The binder covers a surface of the preprotein translocase subunit SecB from Aporhodopirellula rubra that is formed by several helices, a strand edge and adjoining loops. All structures and binding outcomes described here are computational estimates, and none has been measured.

Target sequence: MTHKLIELTSLVSPHASVLRIRMTSGQFNSPDHLPERNAVEFAVSAKYLPVEGDGRCACDVSVKVRTTDNSEESEESEETGLQILANYEVLFSIEGEHEQEAIEAFARLNGVFTAWPYMREFTQSCTCRMDLPPLTLPLVTAPAIANHLSKDEDVDIPAIE

Starting sequence of the 88-residue minibinder: SIDLKFLKDEGGKLALEAAEDGEDGAYFALIFQYAANIAQLIEQGHDPRIFLQDLEAIYEELKEYKGPDDPEVQKFLDALAEIIKEAQ

This is the structural model for those sequences.
Amino acid sequence: MTHKLIELTSLVSPHASVLRIRMTSGQFNSPDHLPERNAVEFAVSAKYLPVEGDGRCACDVSVKVRTTDNSEESEESEETGLQILANYEVLFSIEGEHEQEAIEAFARLNGVFTAWPYMREFTQSCTCRMDLPPLTLPLVTAPAIANHLSKDEDVDIPAIE
Amino acid sequence: SIDLKFLKDEGGKLALEAAEDGEDGAYFALIFQYAANIAQLIEQGHDPRIFLQDLEAIYEELKEYKGPDDPEVQKFLDALAEIIKEAQ
Repeated sequence: MTHKLIELTSLVSPHASVLRIRMTSGQFNSPDHLPERNAVEFAVSAKYLPVEGDGRCACDVSVKVRTTDNSEESEESEETGLQILANYEVLFSIEGEHEQEAIEAFARLNGVFTAWPYMREFTQSCTCRMDLPPLTLPLVTAPAIANHLSKDEDVDIPAIE
Repeated sequence: SIDLKFLKDEGGKLALEAAEDGEDGAYFALIFQYAANIAQLIEQGHDPRIFLQDLEAIYEELKEYKGPDDPEVQKFLDALAEIIKEAQ
């Protein structure tokens, strides 16, 4: 077994529906310019939120996008680039009885998947407002997200492509 | 018009069936349900263009799973393709 989080989630996901997603906060810093060569990095976290109401749960998803100077002379990278942060709350309804561990796995993994397209749109919109070239978040895969969330660590998710 | 209710209901059904196919099935159950969740958000009024890249990825993943060899999966893929076409 390579993806326990996916296994646990699969016990719940057929019985679940998304009720709502909303952005709870959004921030960006507009740099004066981007270096000619820069790298895009992502950080994601997903925190299970118990909520009132039978058969409901939520996830607080935080996504950070930043650019760093990838030039040969880069000694100071993180503070000179673009930074965009957003938080989303995703609310689910779940039918039936399930183990708490499975409910939490479901909420965390599906929270990220549900929020990711919205973060992609937000990032692109922000770069447009900054008068910078559009930055479009890449696709992420379920194994990549599951591996990251299973480690319970803050680890940048590498861009796909 | 696009049958979002079909995608929601059938996605859940196919997810349940896939979950019974062991570890590989657990992965595809997740993908079916994700497609159903997107359909539900679109039915709530969310812009389908937000999901275009994700829907295309889901389509390709499910095609590799059982696509042309499973009539129920192929029917689901056909409905998914209609959303993708509209979102373009």

Binder helix 1 lies against target P14, helix 2 runs from target I6 past F113 to V18, and helix 3 meets target P117, Y118 and R120. Every mutation is in the binder, and each round is compared with the parent sequence, the best design up to that point.

Round 1 tests Q40R+D54K. In helix 2, Q40 contacts target V18 and hydrogen-bonds to its backbone, while D54 in helix 3 rests on target P117 and forms a salt bridge with R120. The variant underperforms severely in silico, and the model cannot place it reliably. Lysine would replace an attraction to target R120 with repulsion, a plausible cause, although Q40R may also contribute.

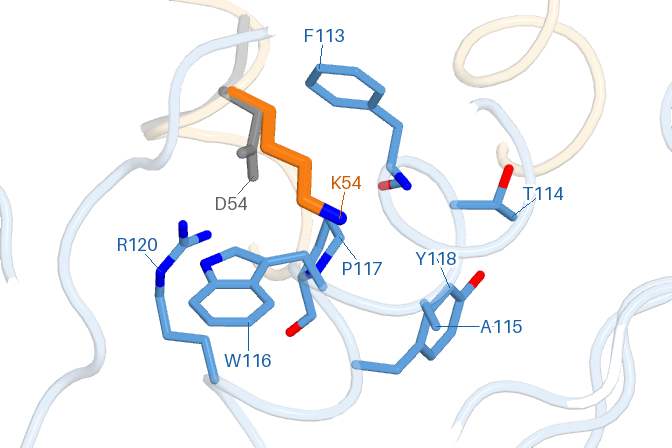
D54K laid onto the parent's pose near target P117, Y118 and R120, with the old side chain gray, the new one orange and target residues blue. In every panel, a dashed line is a polar contact in that particular model; the description keeps to bonds found in a majority of the models.

Round 2 introduces A26G in helix 2, where alanine touches target E7. The predicted effect is neutral. Glycine only grazes target I6 and S10, suggesting that the lost methyl group contributes little.

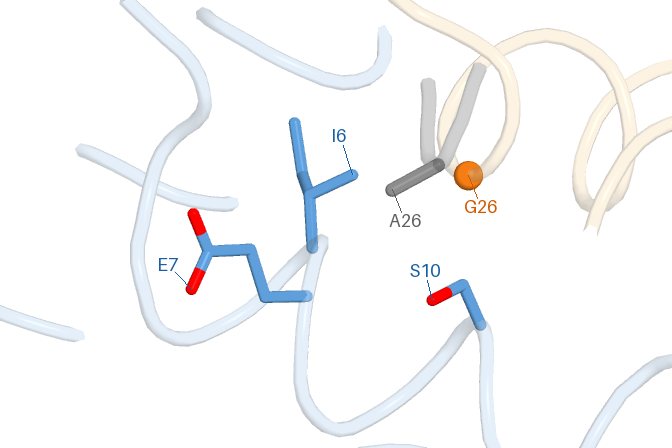
A26G with target I6, E7 and S10.

In round 3, I50F replaces a helix 3 isoleucine that sits against target P117 and Y118. By the model, this variant is less likely to bind. Phenylalanine keeps target Y118 but exchanges P117 for E121, and its rigid ring may fit this space poorly.

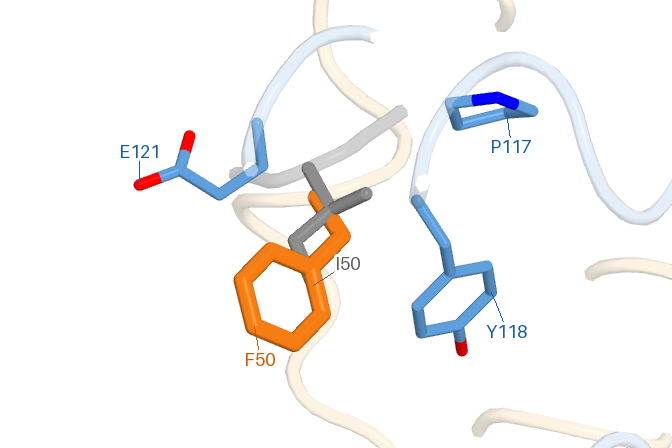
I50F with target P117, Y118 and E121.

Round 4 examines L41F, at a helix 2 leucine in contact with target V18. The predicted effect is negative, and no dependable pose emerges. The aromatic ring may be too bulky for the site, but there are no contacts with which to check this.

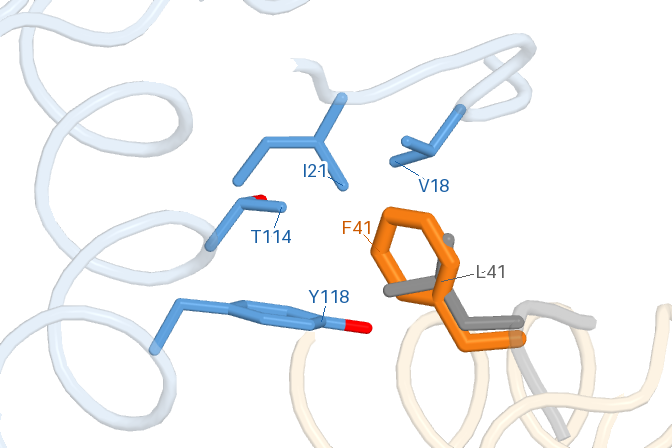
L41F with target V18, I21, T114 and Y118.

Round 5 combines A15S+I50L. A15 in helix 1 touches target P14, and I50 lies on target P117 and Y118. The pair outperforms the parent in silico and is carried forward. S15 retains target P14, while L50 meets target Y118 and E121. Phenylalanine reached the same two residues, so contacts alone do not explain the gain. Leucine may fit better and generally favors helices more than isoleucine does, but neither mutation can be credited separately.

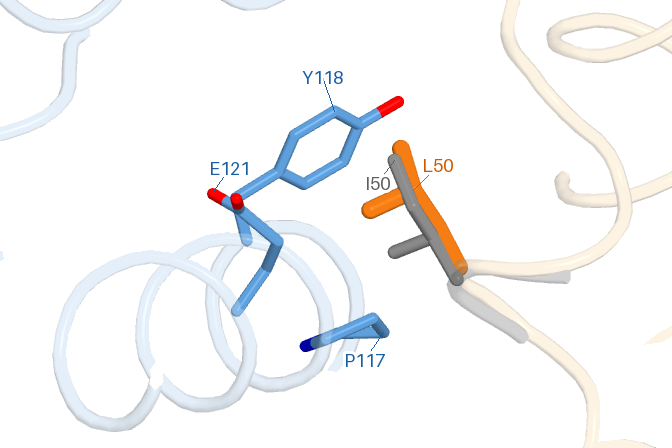
I50L with target P117, Y118 and E121.

Round 6 brings E23A+L41W to helix 2. E23 touches target T2 and makes a backbone hydrogen bond to it, and L41 rests against target V18. The model finds the variant far less likely to bind and gives no trustworthy placement. Together with L41F, this suggests that position 41 lacks room for an aromatic ring, though a share for E23A cannot be excluded.

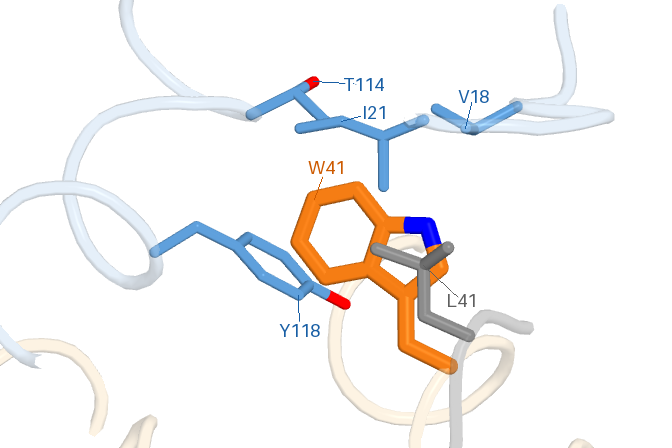
L41W with target V18, I21, T114 and Y118.

In round 7, S15E+L16Q alters two helix 1 residues that both contact target P14. Predicted binding is essentially unchanged, so the parent stays. E15 hydrogen-bonds to target S13 and Q16 remains on P14. Along helix 2, binder N37 gains a hydrogen bond to target T114 while binder E23 loses its bond to target T2, and such exchanges may cancel out.

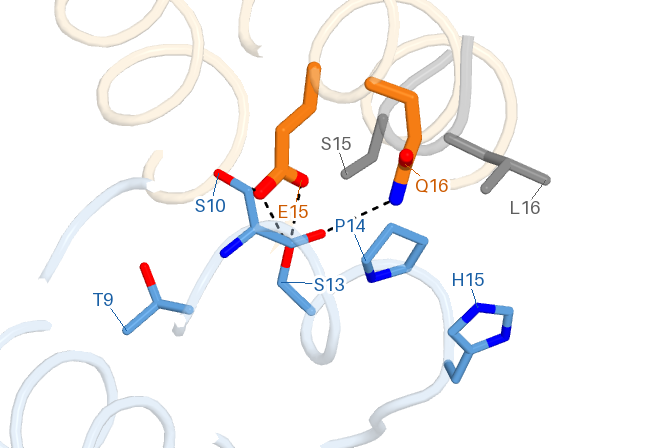
S15E+L16Q with target S10, S13, P14 and H15.

Round 8 tests G12L, at a helix 1 glycine that scarcely reaches target P14. The predicted effect is strongly positive, and the variant becomes the parent sequence. L12 lies against target S13 and P14, and the pose shifts: binder L16 moves from target P14 to S10, binder Y27 moves from target A142 to T141, and binder A29 reaches target I6. Leucine probably fills empty space beside the nonpolar proline ring, and replacing glycine may also steady the helix.

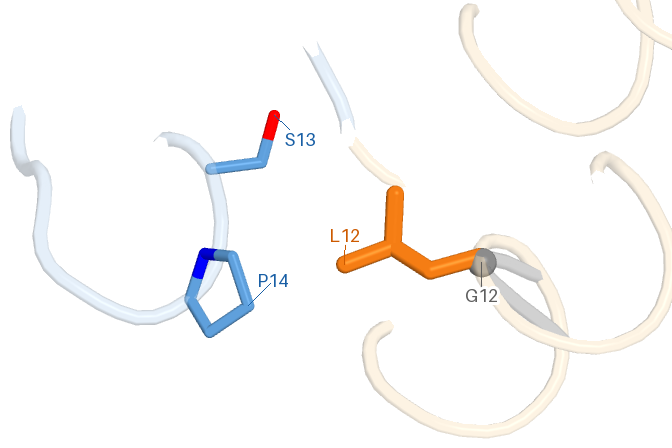
G12L with target S13 and P14, the old binder laid onto the new pose.

Round 9 makes the mutation D54E, where aspartate forms a salt bridge with target R120. The variant is more likely to bind, by the model, and replaces the parent. E54 preserves the bridge and also contacts target P117 and L139, so the extra methylene appears to add packing while keeping the charge pair. The pose moves again, returning binder S15 and L16 to target P14, restoring the bond from binder E23 to target T2, and taking binder L12 off target S13.

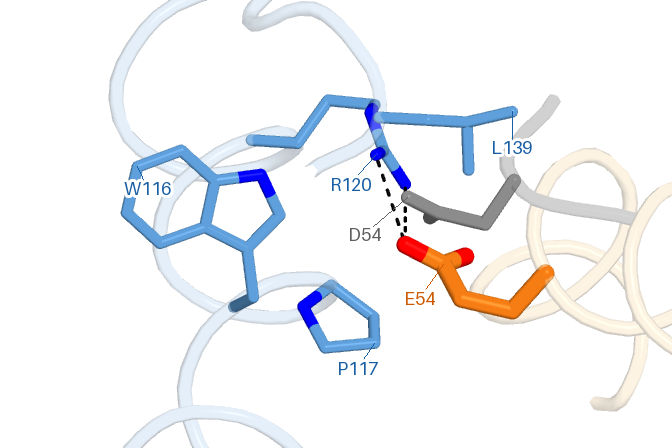
D54E with target W116, P117, R120 and L139.

In round 10, Y34A removes a helix 2 tyrosine that leans on target F113 and hydrogen-bonds to its backbone. The variant performs on a par with the parent in silico and is not retained. A34 still touches target F113, and binder L30 picks up target L109. The ring and its hydrogen bond seem dispensable, perhaps because nearby contacts adjust.

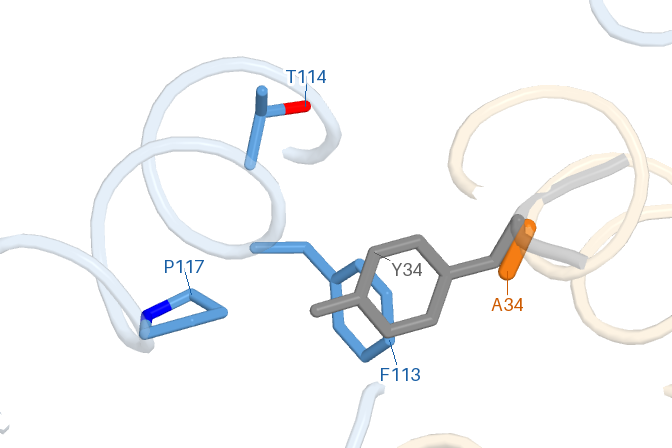
Y34A with target F113, T114 and P117.

Round 11 examines E23T, at the residue that makes a backbone hydrogen bond with target T2. No appreciable effect is predicted. T23 bonds to target E7 instead, and binder Q33 gains a bond to target S13, so one polar contact may simply stand in for another.

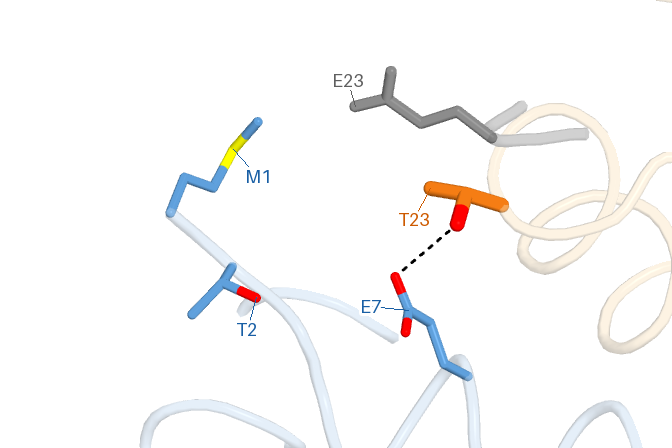
E23T with target M1, T2 and E7.

Round 12 introduces Y34R, again replacing the tyrosine that contacts target F113 and its backbone. By the model, binding is about as likely as before. Arginine lies against target F113 without the hydrogen bond. Since alanine is also accepted, this position appears to place few demands on size or charge.

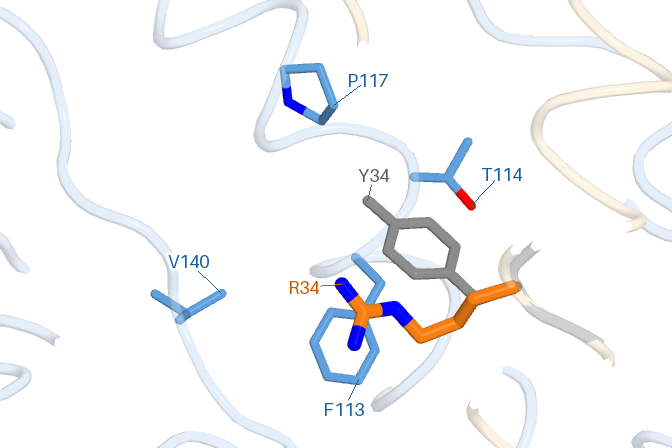
Y34R with target F113, T114, P117 and V140.

In round 13, Q33N shortens a helix 2 glutamine that touches target S13 and hydrogen-bonds to target N110. The predicted effect is negligible. N33 stays on target S13 and bonds to the backbone of target S13 and A16, while binder N37 loses its bond to target T114. The polar network seems to rearrange without net benefit.

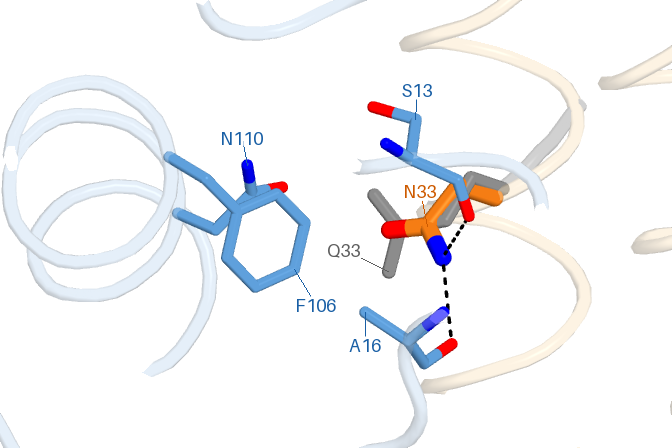
Q33N with target S13, A16, F106 and N110.

Round 14 pairs G25M+Q33N. G25 in helix 2 has no persistent contact with the target, whereas Q33 engages target S13 and N110. The variant is level with the parent in silico. N33 repeats its backbone bonds to target S13 and A16, and M25 finds no steady partner, which probably explains why it adds nothing to Q33N alone.

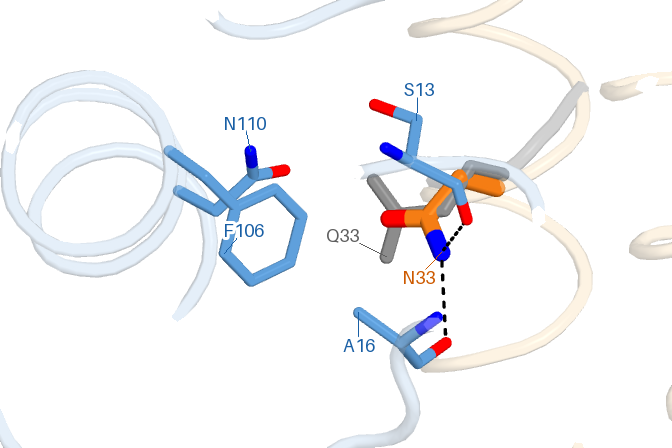
Q33N with target S13, A16, F106 and N110.

Round 15 tests L16E, at a helix 1 leucine resting on target P14. The model sees little difference. E16 still contacts the proline, presumably through its methylene groups. As with glutamine in round 7, a polar residue is tolerated, suggesting that this contact is partly exposed to solvent.

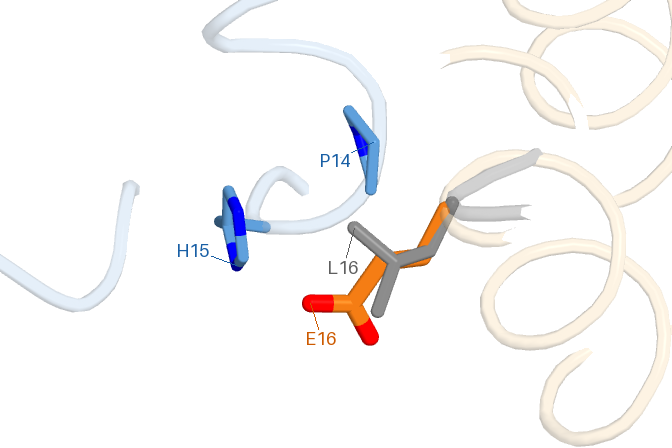
L16E with target P14 and H15.

Round 16 combines L30V+A57Q. L30 in helix 2 contacts target I6, T9 and S10, and A57 in helix 3 just brushes target L139. The predicted effect is neutral. V30 keeps target T9 and S10 but loses I6, while Q57 settles against target L139. Either the changes offset each other or neither matters much.

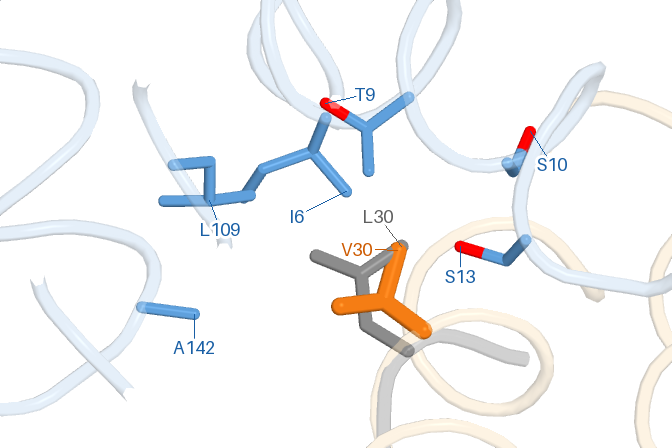
L30V with target I6, T9, S10, S13, L109 and A142.

In round 17, L12I+L50R replaces the leucine on target P14 and the leucine on target Y118 and E121. The variant underperforms by a wide margin in silico. I12 makes only marginal contact with target S13 and P14, and binder L30 loses target T9 and S10. R50 contacts target P117 and Y118 and forms a salt bridge with E121, yet this does not rescue the design. Isoleucine may branch too near the backbone to fill the leucine's space, or arginine may be costly to bury, and the round cannot separate the two.

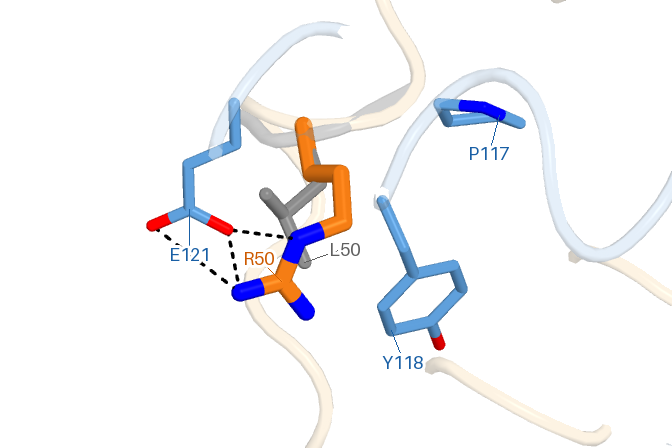
L50R with target P117, Y118 and E121.

Round 18 examines L30V alone, at the leucine touching target I6, T9 and S10. The variant matches the parent in silico and is not adopted. V30 again gives up only target I6, which suggests that this contact is expendable and that A57Q had little to compensate for in round 16.

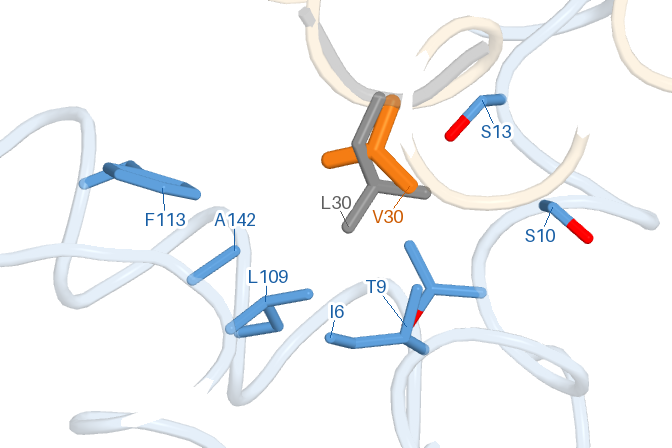
L30V with target I6, T9, S10, S13, L109 and F113.

The best design overall is the one from round 9, carrying G12L+A15S+I50L+D54E. By the model, it is far more likely to bind than the starting design, and its interface is predicted with confidence.

Final sequence: SIDLKFLKDEGLKLSLEAAEDGEDGAYFALIFQYAANIAQLIEQGHDPRLFLQELEAIYEELKEYKGPDDPEVQKFLDALAEIIKEAQ

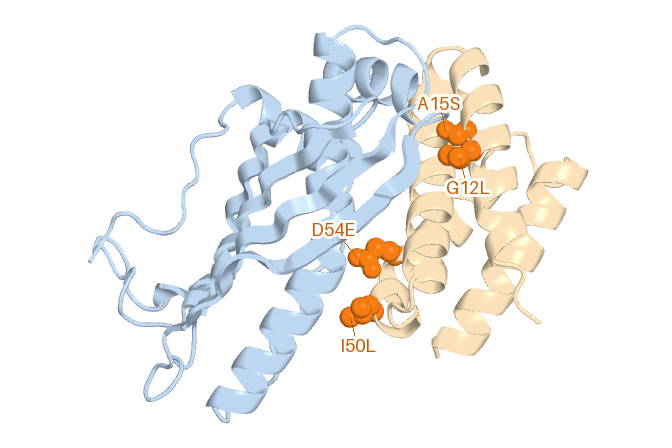
The final complex, with the target pale blue, the binder pale orange and side chains that differ from the start shown as orange spheres.

The predictions favor a binder that covers target P14, V18 and Y118 with well-fitted aliphatic side chains and offers an acid to target R120. Leucine at binder position 12, against target P14, gives the largest predicted gain. Leucine is also preferred at position 41, against target V18, and at position 50, beside target Y118, although L50 is supported only in combination with S15. At position 54, glutamate is favored over aspartate, apparently because it pairs with target R120 while also reaching P117 and L139. Binder H46 and F51 on target Y118, and N37 and Q44 along the target strand, complete the modelled interface but are not tested by mutation.

Binder positions 15, 16, 23, 25, 26, 30, 33, 34 and 57 accept the substitutions tried, and exchanging hydrogen bonds there brings no predicted advantage. The predictions argue against aromatic rings at positions 41 and 50. They also disfavor Q40R+D54K and L12I+L50R as pairs, which calls for caution with a positive charge facing target R120 and with trading well-placed leucines for other shapes or a new salt bridge.